How does a protein grip a surface where opposite charges lie beside exposed rings and bare backbone? Charges need partners, rings need cover, and backbone groups need hydrogen bonds to replace those they make with water. Our target, a mycothiol acetyltransferase from Thermaceae, presents all of these to an antibody Fv.

Target sequence: MQIVSGRARLTAEEVIDLYDASGWGRRSDYLPESIGKALANTQILIQARLNHRLIGLLRAFSDGVLTTHLSEILVHPAFRGQGVGTALMRALLSQHPITALYVDSFPENQRFFEKFGLRRRDLLRSMSASGYEWKEALSSIGGPLKAP

Starting Fv: VH: EVQLQESGPSLVKPSQTLSLTCSVTGDSVTRGRWSWIRKFPGNKLEYMGYIDRFGKTLYHPSLKSRISITRDTSKNQHYLQLSSVTTEDTATYYCANQDFDYWGEGTLVTVSA VL: DIVLTQSPATLSVTPGDSVSLSCRASQSVSWWFHWYQQKSHESPRLLIKYTEFRESGIPSRFSGSGSGTDFTLSINSVETEDFGMYFCQQSYGDPLTFGGGTKLEIK

The two are predicted to dock like this:
């Protein structure tokens, strides 16, 4: 298993495949061009590879001073339980400036993140809207801002 | 250990709605995709559809007008509804987890007048 | 739909024989290809996931190979417990599809 930092050889199609394998939609839910743009605009990408196959990905955003936000860490289901997620996290923590570190975790992943010093913050609530929900909220407040 | 168990009626009349429950233990129905598969007389398997962790569904195109997959996270169950059934819907119905390494025991549903 | 064609439809063998079951996809499914065993009155049992990776608890006499459109399940030294139906399945395209099955039976 090889850990590779950055976008070298990473394709939108490989990322879409990993999302699909992880239960994050199906391949048909994604446009390769859109995913490619997302990857180009992501500052921290860390890949796990085996025999040229993408078997894990960590995506994060950092200002290098105040905060680092882990967007997702994914391990291909065929390779779970083999230390891939730990290797991705170690690369993040060792290769980037120390800041506050944040992730929105599903309950089943809480213990994994605790191994790296993250802890549940009972005083905080995670708040989000899907793109559809964002559009609906905009409509509720009178729609897009109109030119005078 | 993950366990899945289908439940529901074994006999349904034509034109009615078939309703089945999959009860899950050892995992959460909010983790990954949860699927329904059926096996026809003659050993043909058909993937029917899933509900994913975000509540989004995907259905086999031939069933899209008649199928609904939903869940109840508080009961850790997911559900299949298949409307306007005919005798061609007679099959053994299975639920399965995302990776298809855990399947329910299956339940035979016969559609007859 | 991606059609999976299994061959042969029936394979009659003596315990101890080594056999190969074939499955061909109508278009590439990359390595997202899986094999299941189903015995009478049982649920399908996942044998091989992602072309070549044995599921936990599956004996080492089972192996998978192939890529793209052509896939093979091999059973080295068939045992009496191995008789039953074998299905291939792809998870690359929507809808997910299964092959028609190969019956492995005692000669």
């Amino acid at each position: 298993m090889q850990i590779v930092s950055g976008r070298a050889r990473l394709t939108a199609e490989e990322v879409i495949d990993l999302y699909d394998a992880s239960g994050w939609g199906r391949r048909s839910d994604y446009l390769p061009e859109s995913i490619g743009k997302a990857l180009a605009n992501t500052q921290i990408l860390i890949q796990a590879r085996l025999n040229h196959r993408l078997i894990g990905l960590l995506r994060a955003f950092s200002d290098g001073v105040l905060t680092t936000h882990l967007s997702e860490i994914l391990v291909h289901p065929a390779f779970r339980g083999q230390g891939v997620g730990t290797a991705l996290m170690r690369a993040l923590l060792s290769q980037h400036p120390i800041t506050a570190l944040y992730v929105d975790s599903f309950p089943e992943n809480q213990r994994f993140f605790e191994k790296f010093g993250l802890r549940r913050r009972d005083l905080l609530r995670s708040m989000s809207a899907s793109g559809y929900e964002w559009k609906e909220a905009l409509s509720s407040i009178g729609g897009p801002l109109k030119a005078p | 250990e993950v366990q899945l168990q289908e439940s529901g009626p074994s006999l349904v009349k034509p034109s009615q709605t078939l309703s089945l429950t999959c009860s899950v233990t050892g995992d959460s129905v909010t983790r990954g995709r949860w699927s329904w598969i059926r096996k026809f007389p003659g050993n043909k398997l058909e993937y029917m559809g899933y509900i994913d962790r975000f509540g989004k569904t995907l259905y086999h195109p031939s069933l899209k007008s008649r199928i609904s997959i939903t869940r109840d996270t508080s009961k850790n169950q997911h559900y299949l509804q298949l409307s306007s059934v005919t005798t061609e819907d007679t099959a053994t119905y299975y639920c399965a987890n995302q990776d298809f390494d855990y399947w329910g025991e299956g339940t035979l549903v016969t559609v007859s007048a | 739909d991606i059609v999976l064609t299994q061959s042969p439809a029936t394979l009659s063998v003596t315990p101890g024989d080594s056999v190969s079951l074939s499955c061909r996809a109508s278009q590439s499914v990359s390595w997202w290809f899986h094999w299941y065993q189903q015995k009478s009155h049982e649920s399908p049992r996942l044998l091989i996931k992602y072309t070549e990776f044995r599921e936990s608890g599956i004996p080492s006499r089972f192996s998978g190979s192939g890529s793209g459109t052509d896939f093979t399940l091999s059973i080295n030294s068939v045992e009496t417990e191995d008789f039953g139906m074998y299905f291939c399945q792809q998870s690359y395209g929507d809808p997910l599809t299964f092959g028609g099955g190969t019956k492995l039976e005692i000669k």

All structures and binding effects here are predicted by computation, not measured in a laboratory. Numbering runs sequentially along each chain. Binder residues are labelled heavy-chain or light-chain, and unlabelled residues are the target's. Each mutant is compared with the template, the best design so far.

We begin with tryptophan in place of heavy-chain Phe54, which has no steady contact, and valine in place of light-chain Leu96, which grazes the target's Arg26. Predicted affinity is maintained, and the template stays. The tryptophan reaches Trp24 while the valine loses touch, so a new ring contact brings no evident net gain.

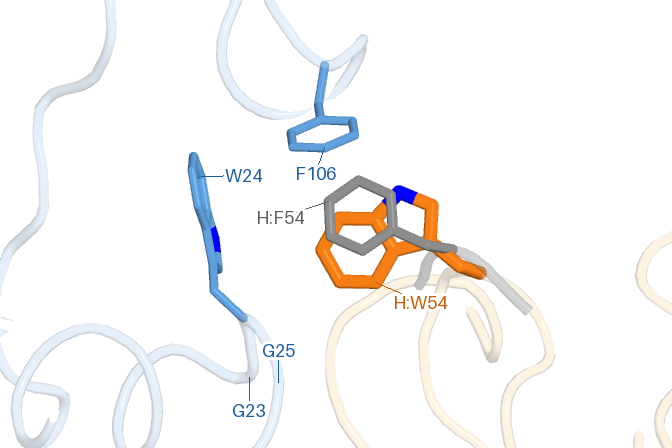
Tryptophan in place of heavy-chain Phe54 near the target's Trp24 and Phe106, with old side chains gray, new ones orange and target residues blue. Dashes in these pictures mark polar contacts in a single prediction; the text follows the consensus of the predictions, so the two can differ.

Next, asparagine replaces both heavy-chain Arg31, which rests against Glu108 near the like-charged Arg80, and light-chain Ser91, whose backbone hydrogen-bonds to Arg26. Predicted recognition equals the template's, and neither replacement is kept. The Glu108 contact and backbone bond survive. Relief of repulsion may be offset by a lost hydrogen bond from light-chain Tyr92 to Arg27.

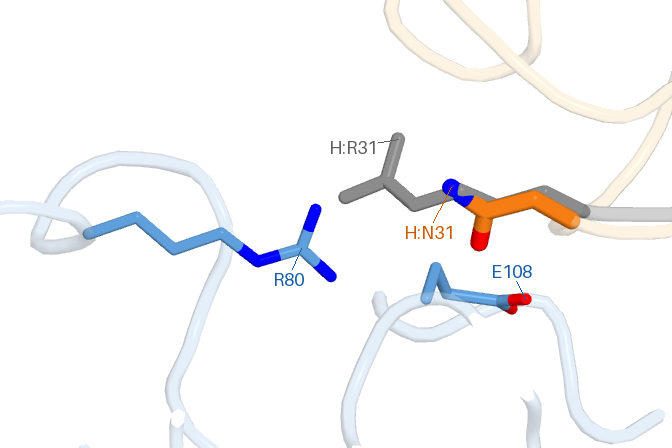
Asparagine in place of heavy-chain Arg31, beside Arg80 and Glu108.

Now take phenylalanine in place of heavy-chain Tyr50, which lies against Arg26, with valine in place of light-chain Ser91, the backbone partner of that arginine. The pair is likely beneficial for binding and enters the template. Both contacts persist, and light-chain Phe53 gains Ala78. Less polar surroundings may suit the hydrocarbon stem of Arg26, though neither replacement can be credited alone.

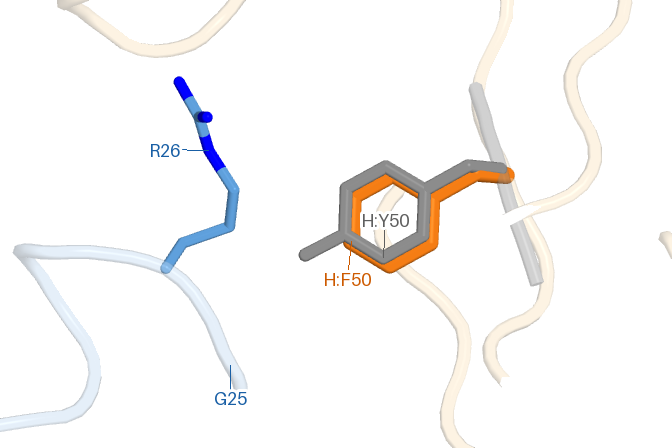
Phenylalanine in place of heavy-chain Tyr50, beside Gly25 and Arg26.

Tyrosine then returns in place of heavy-chain Phe50, against Arg26, and histidine replaces light-chain Tyr50, which covers His76 and Ala78. Carrying these, the binder is predicted to be severely impaired, and no reliable complex emerges. Since the starting design accommodates that tyrosine, suspicion falls on histidine, a smaller and more polar cover.

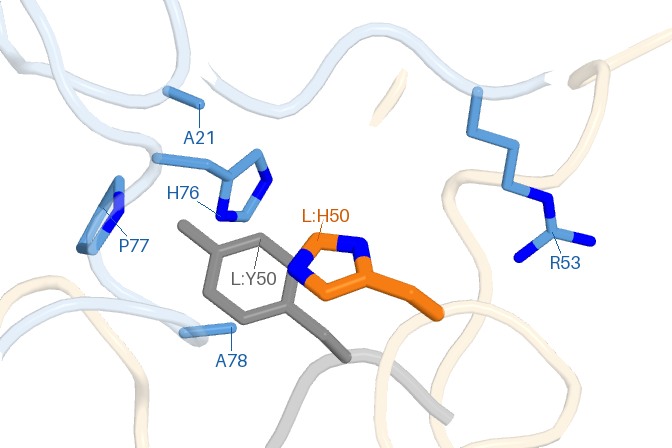
Histidine in place of light-chain Tyr50, near His76, Pro77 and Ala78.

Consider tryptophan in place of light-chain Tyr92, which hydrogen-bonds to Arg26 and Arg27 and leans on the latter, with glutamine in place of light-chain Gly93, which brushes Arg26. Owing to these replacements, the modelled complex weakens, and the template stands. Its arrangement is uncertain; either added bulk could crowd the loop.

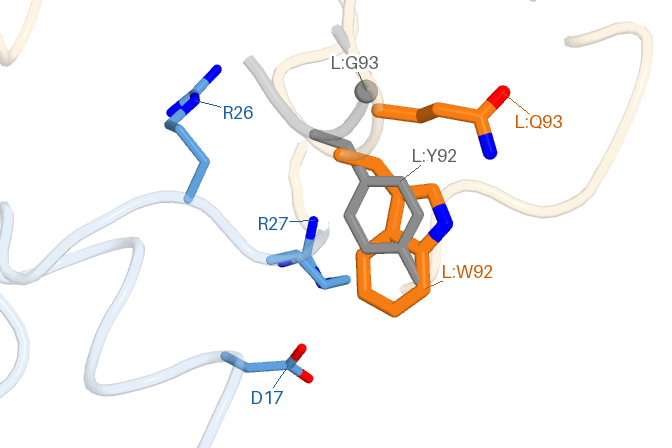
Tryptophan and glutamine in place of light-chain Tyr92 and Gly93, near Arg26 and Arg27.

Heavy-chain Arg33 forms a salt bridge with Asp20 and hydrogen bonds to the backbone of Asp20 and Gly25, despite nearby Arg26. Heavy-chain Arg53 touches Phe106 and pairs with Glu108. With glutamate at the former position and lysine at the latter, predicted affinity decreases sharply. No dependable structure results, but glutamate would face Asp20 with a like charge and could not donate those bonds.

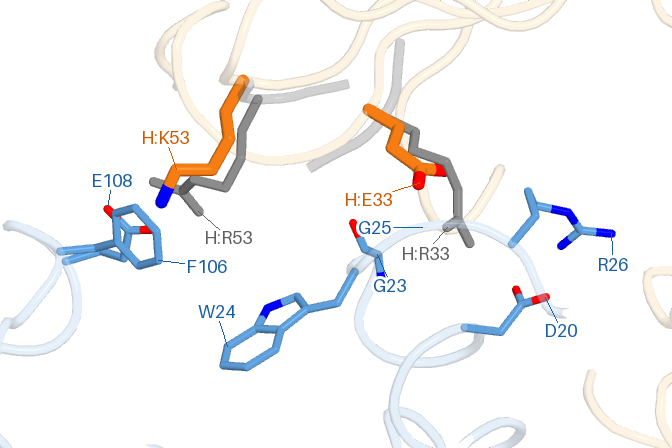
Glutamate and lysine in place of heavy-chain Arg33 and Arg53, overlaid on the template's pose near Asp20, Gly25 and Glu108.

Another mutant combines lysine in place of heavy-chain Arg53 with glycine in place of heavy-chain Arg31, altering both neighbours of Glu108. Predicted recognition is far poorer than the template's, with no trustworthy docking. Lysine, common to this mutant and the previous one, keeps the charge but lacks arginine's flat, multiply bonding tip. That may matter, though it is never tested alone.

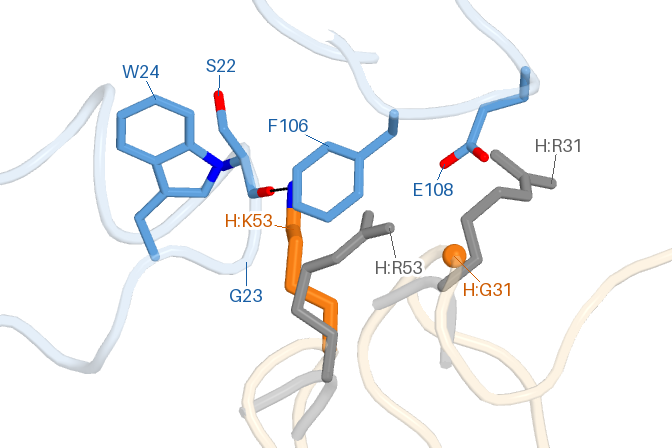
Lysine and glycine in place of heavy-chain Arg53 and Arg31, near Trp24, Phe106 and Glu108.

Now phenylalanine replaces light-chain Tyr50, over His76 and Ala78, and tryptophan replaces light-chain Tyr92, beside Arg26 and Arg27. The combination is likely beneficial for binding and becomes the template. The phenylalanine also reaches Pro77, while the tryptophan lies on Arg27 and bonds through its backbone to both arginines. Heavy-chain Arg53 trades its Glu108 salt bridge for the Ser22 backbone and joins heavy-chain Phe54 on Trp24. Better ring packing may explain the gain, and glutamine now looks the likelier cause of the earlier loss with this tryptophan.

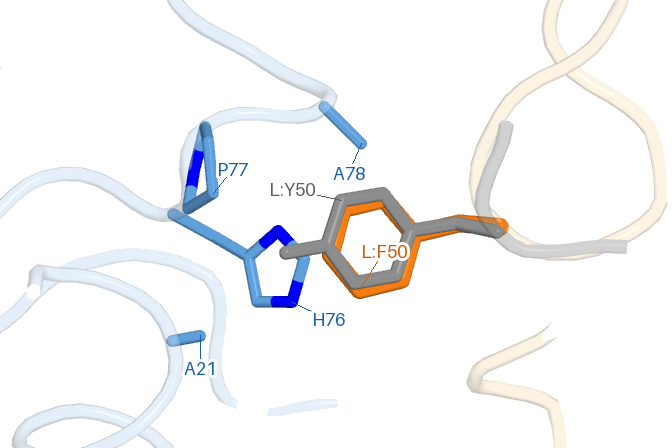
Phenylalanine in place of light-chain Tyr50, near His76, Pro77 and Ala78.

Next come isoleucine in place of heavy-chain Phe54, now on Trp24, and serine in place of light-chain Asp94, which forms a salt bridge with Arg26. Carrying both, the binder is impaired in predicted binding, so neither is kept. Isoleucine finds no steady partner, and serine offers only a neutral hydrogen bond. New contacts elsewhere apparently cannot repay the lost ring and charge.

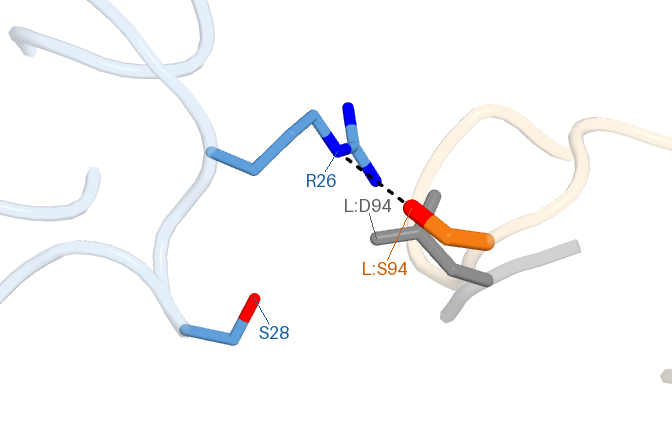
Serine in place of light-chain Asp94, near Arg26 and Ser28.

Suppose leucine replaces heavy-chain Phe50, against Arg26, and serine replaces light-chain Gly93, which skims Arg26 and Arg27. The modelled complex weakens, and the template stays. Leucine loses the arginine and serine only grazes it, while hydrogen bonds from light-chain Trp92 to Arg26 and heavy-chain Gln98 to Ala21 disappear. A flat ring may support Arg26 better than a branched chain.

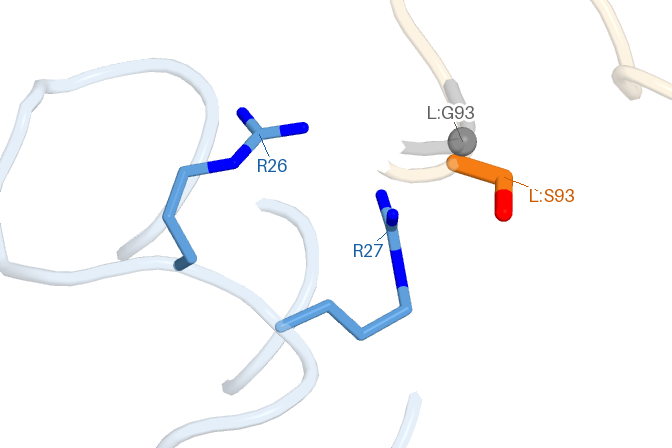
Serine in place of light-chain Gly93, near Arg26 and Arg27.

Glutamine now replaces heavy-chain Asp99, the salt-bridge partner of Arg80, and tyrosine replaces light-chain Phe50, which spans His76 to Ala78. Predicted affinity decreases, and both are set aside. Glutamine touches Pro77 but gives up the charge pair, while tyrosine loses Pro77. Either loss could be responsible.

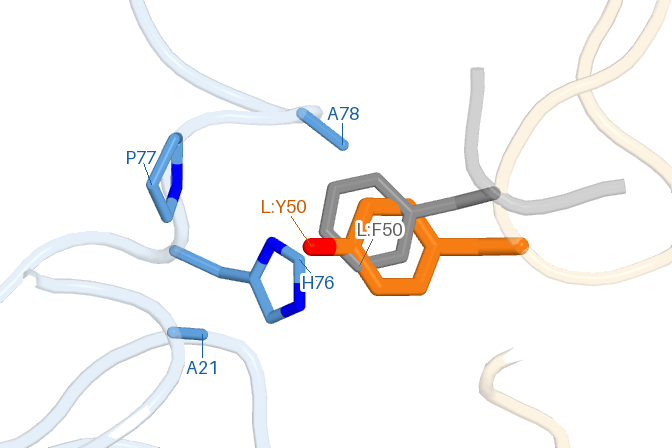
Tyrosine in place of light-chain Phe50, near His76, Pro77 and Ala78.

Take glutamate in place of the same light-chain Phe50, with valine in place of light-chain Glu52, which pairs with the target's Arg53. Predicted recognition is much poorer than the template's, and the binder has no clear placement. Putting charge against proline and alanine while removing it beside arginine plausibly mismatches both patches.

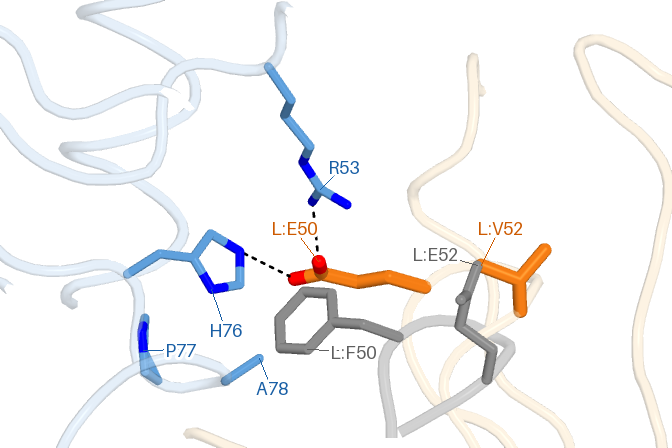
Glutamate and valine in place of light-chain Phe50 and Glu52, near the target's Arg53, His76, Pro77 and Ala78.

We turn to tyrosine in place of heavy-chain Arg33, the partner of Asp20 and Gly25, and glutamate in place of heavy-chain Asp52, which grazes Gly25. The pair is likely very detrimental to binding and yields no reliable complex. Tyrosine cannot supply the salt bridge, and the longer acid may crowd the loop.

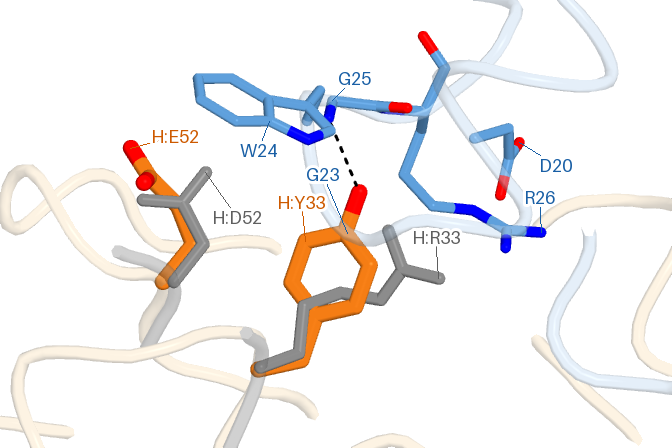
Tyrosine and glutamate in place of heavy-chain Arg33 and Asp52, near Asp20, Gly25 and Arg26.

Tyrosine in place of heavy-chain Arg33 is then paired with glycine in place of light-chain Asp94, the acid facing Arg26. This binder is predicted to be severely impaired, again without a dependable structure. Every mutant lacking heavy-chain Arg33 fares very poorly, suggesting an anchor, although each carries a second replacement.

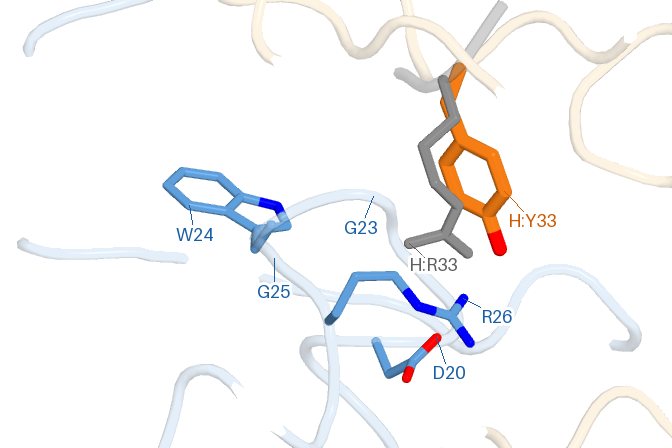
Tyrosine in place of heavy-chain Arg33, near Asp20, Gly25 and Arg26.

Now leucine replaces both heavy-chain Gly32, which brushes Gly23, and light-chain Gly93, beside Arg26 and Arg27. The modelled complex weakens greatly, and its geometry is unresolved. These glycines may allow close approach, or backbone shapes that leucine disfavors.

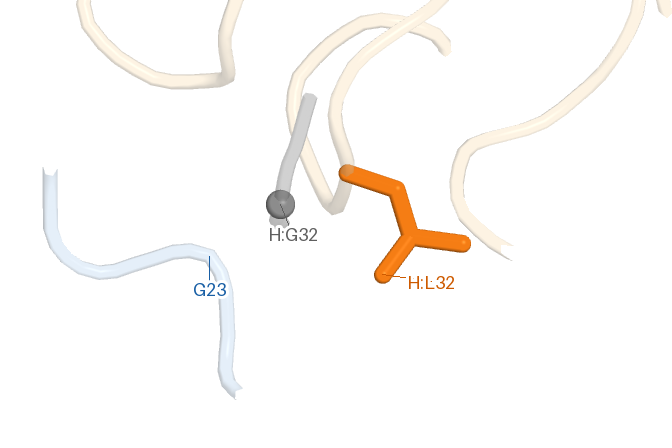
Leucine in place of heavy-chain Gly32, near Gly23.

Consider glycine in place of heavy-chain Phe54, on Trp24, and proline in place of light-chain Leu96, at the fringe of Arg26. Predicted affinity decreases, so the template stays. Neither new residue holds a contact, and heavy-chain Arg53 releases Ser22. As with isoleucine, losing the ring on Trp24 is a plausible cost.

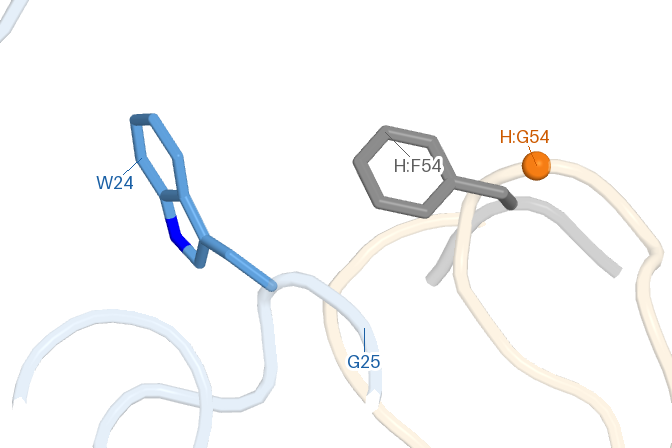
Glycine in place of heavy-chain Phe54, near Trp24 and Gly25.

Methionine next replaces light-chain Lys49, a framework residue grazing Pro77 and Ala78, and tyrosine replaces light-chain Leu96, at the edge of Arg26. Predicted recognition improves over the template, and both are kept. Methionine settles on Pro77 and Ala78, and tyrosine lies against Arg26. Turning glancing contacts into packing probably outweighs a new like-charge approach between heavy-chain Asp52 and Asp29.

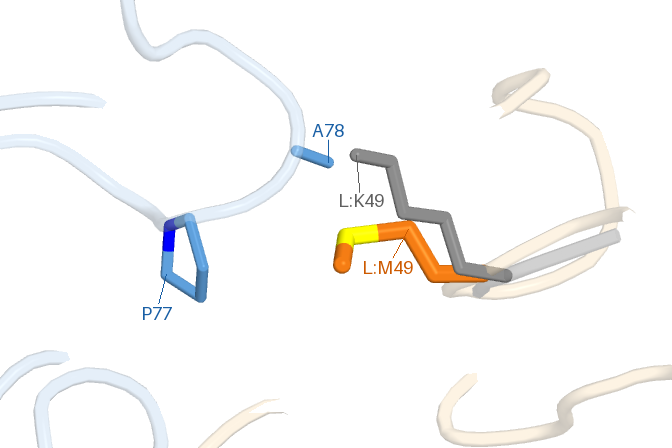
Methionine in place of light-chain Lys49, beside Pro77 and Ala78.

This mutant is the best overall, predicted to bind far better than the start, with moderate confidence in its interface. It carries heavy-chain Phe50 and light-chain Met49, Phe50, Val91, Trp92 and Tyr96.

Final Fv: VH: EVQLQESGPSLVKPSQTLSLTCSVTGDSVTRGRWSWIRKFPGNKLEYMGFIDRFGKTLYHPSLKSRISITRDTSKNQHYLQLSSVTTEDTATYYCANQDFDYWGEGTLVTVSA VL: DIVLTQSPATLSVTPGDSVSLSCRASQSVSWWFHWYQQKSHESPRLLIMFTEFRESGIPSRFSGSGSGTDFTLSINSVETEDFGMYFCQQVWGDPYTFGGGTKLEIK

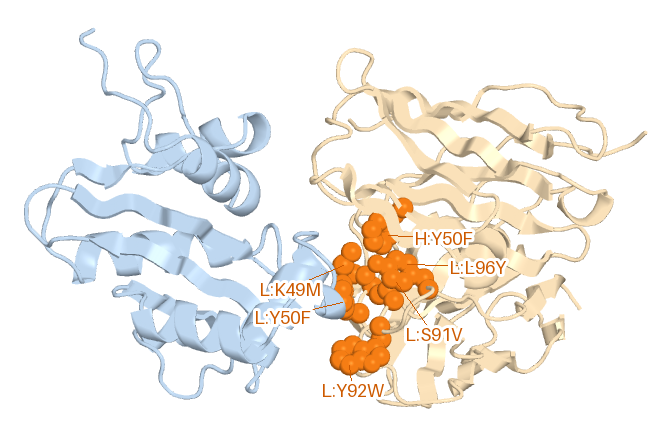
The final complex, with the target pale blue, the binder pale orange and side chains differing from the start as orange spheres.

What does this target want? Remembering that replacements come in pairs, the predictions favor aromatic rings at heavy-chain 50 and light-chain 92 and 96 around Arg26 and Arg27, with light-chain Asp94 as a counter-charge. They favor nonpolar cover for His76 to Ala78 from light-chain Met49 and Phe50, and a ring at heavy-chain 54 on Trp24. Heavy-chain Arg33 against Asp20 and heavy-chain Arg53 beside Trp24 appear worth preserving, while light-chain Trp31 and Trp32 and heavy-chain Lys56 contribute contacts but go untested. The predictions discourage histidine or an acid at light-chain 50, removal of the acids facing target arginines, and added bulk at heavy-chain Gly32 or light-chain Gly93.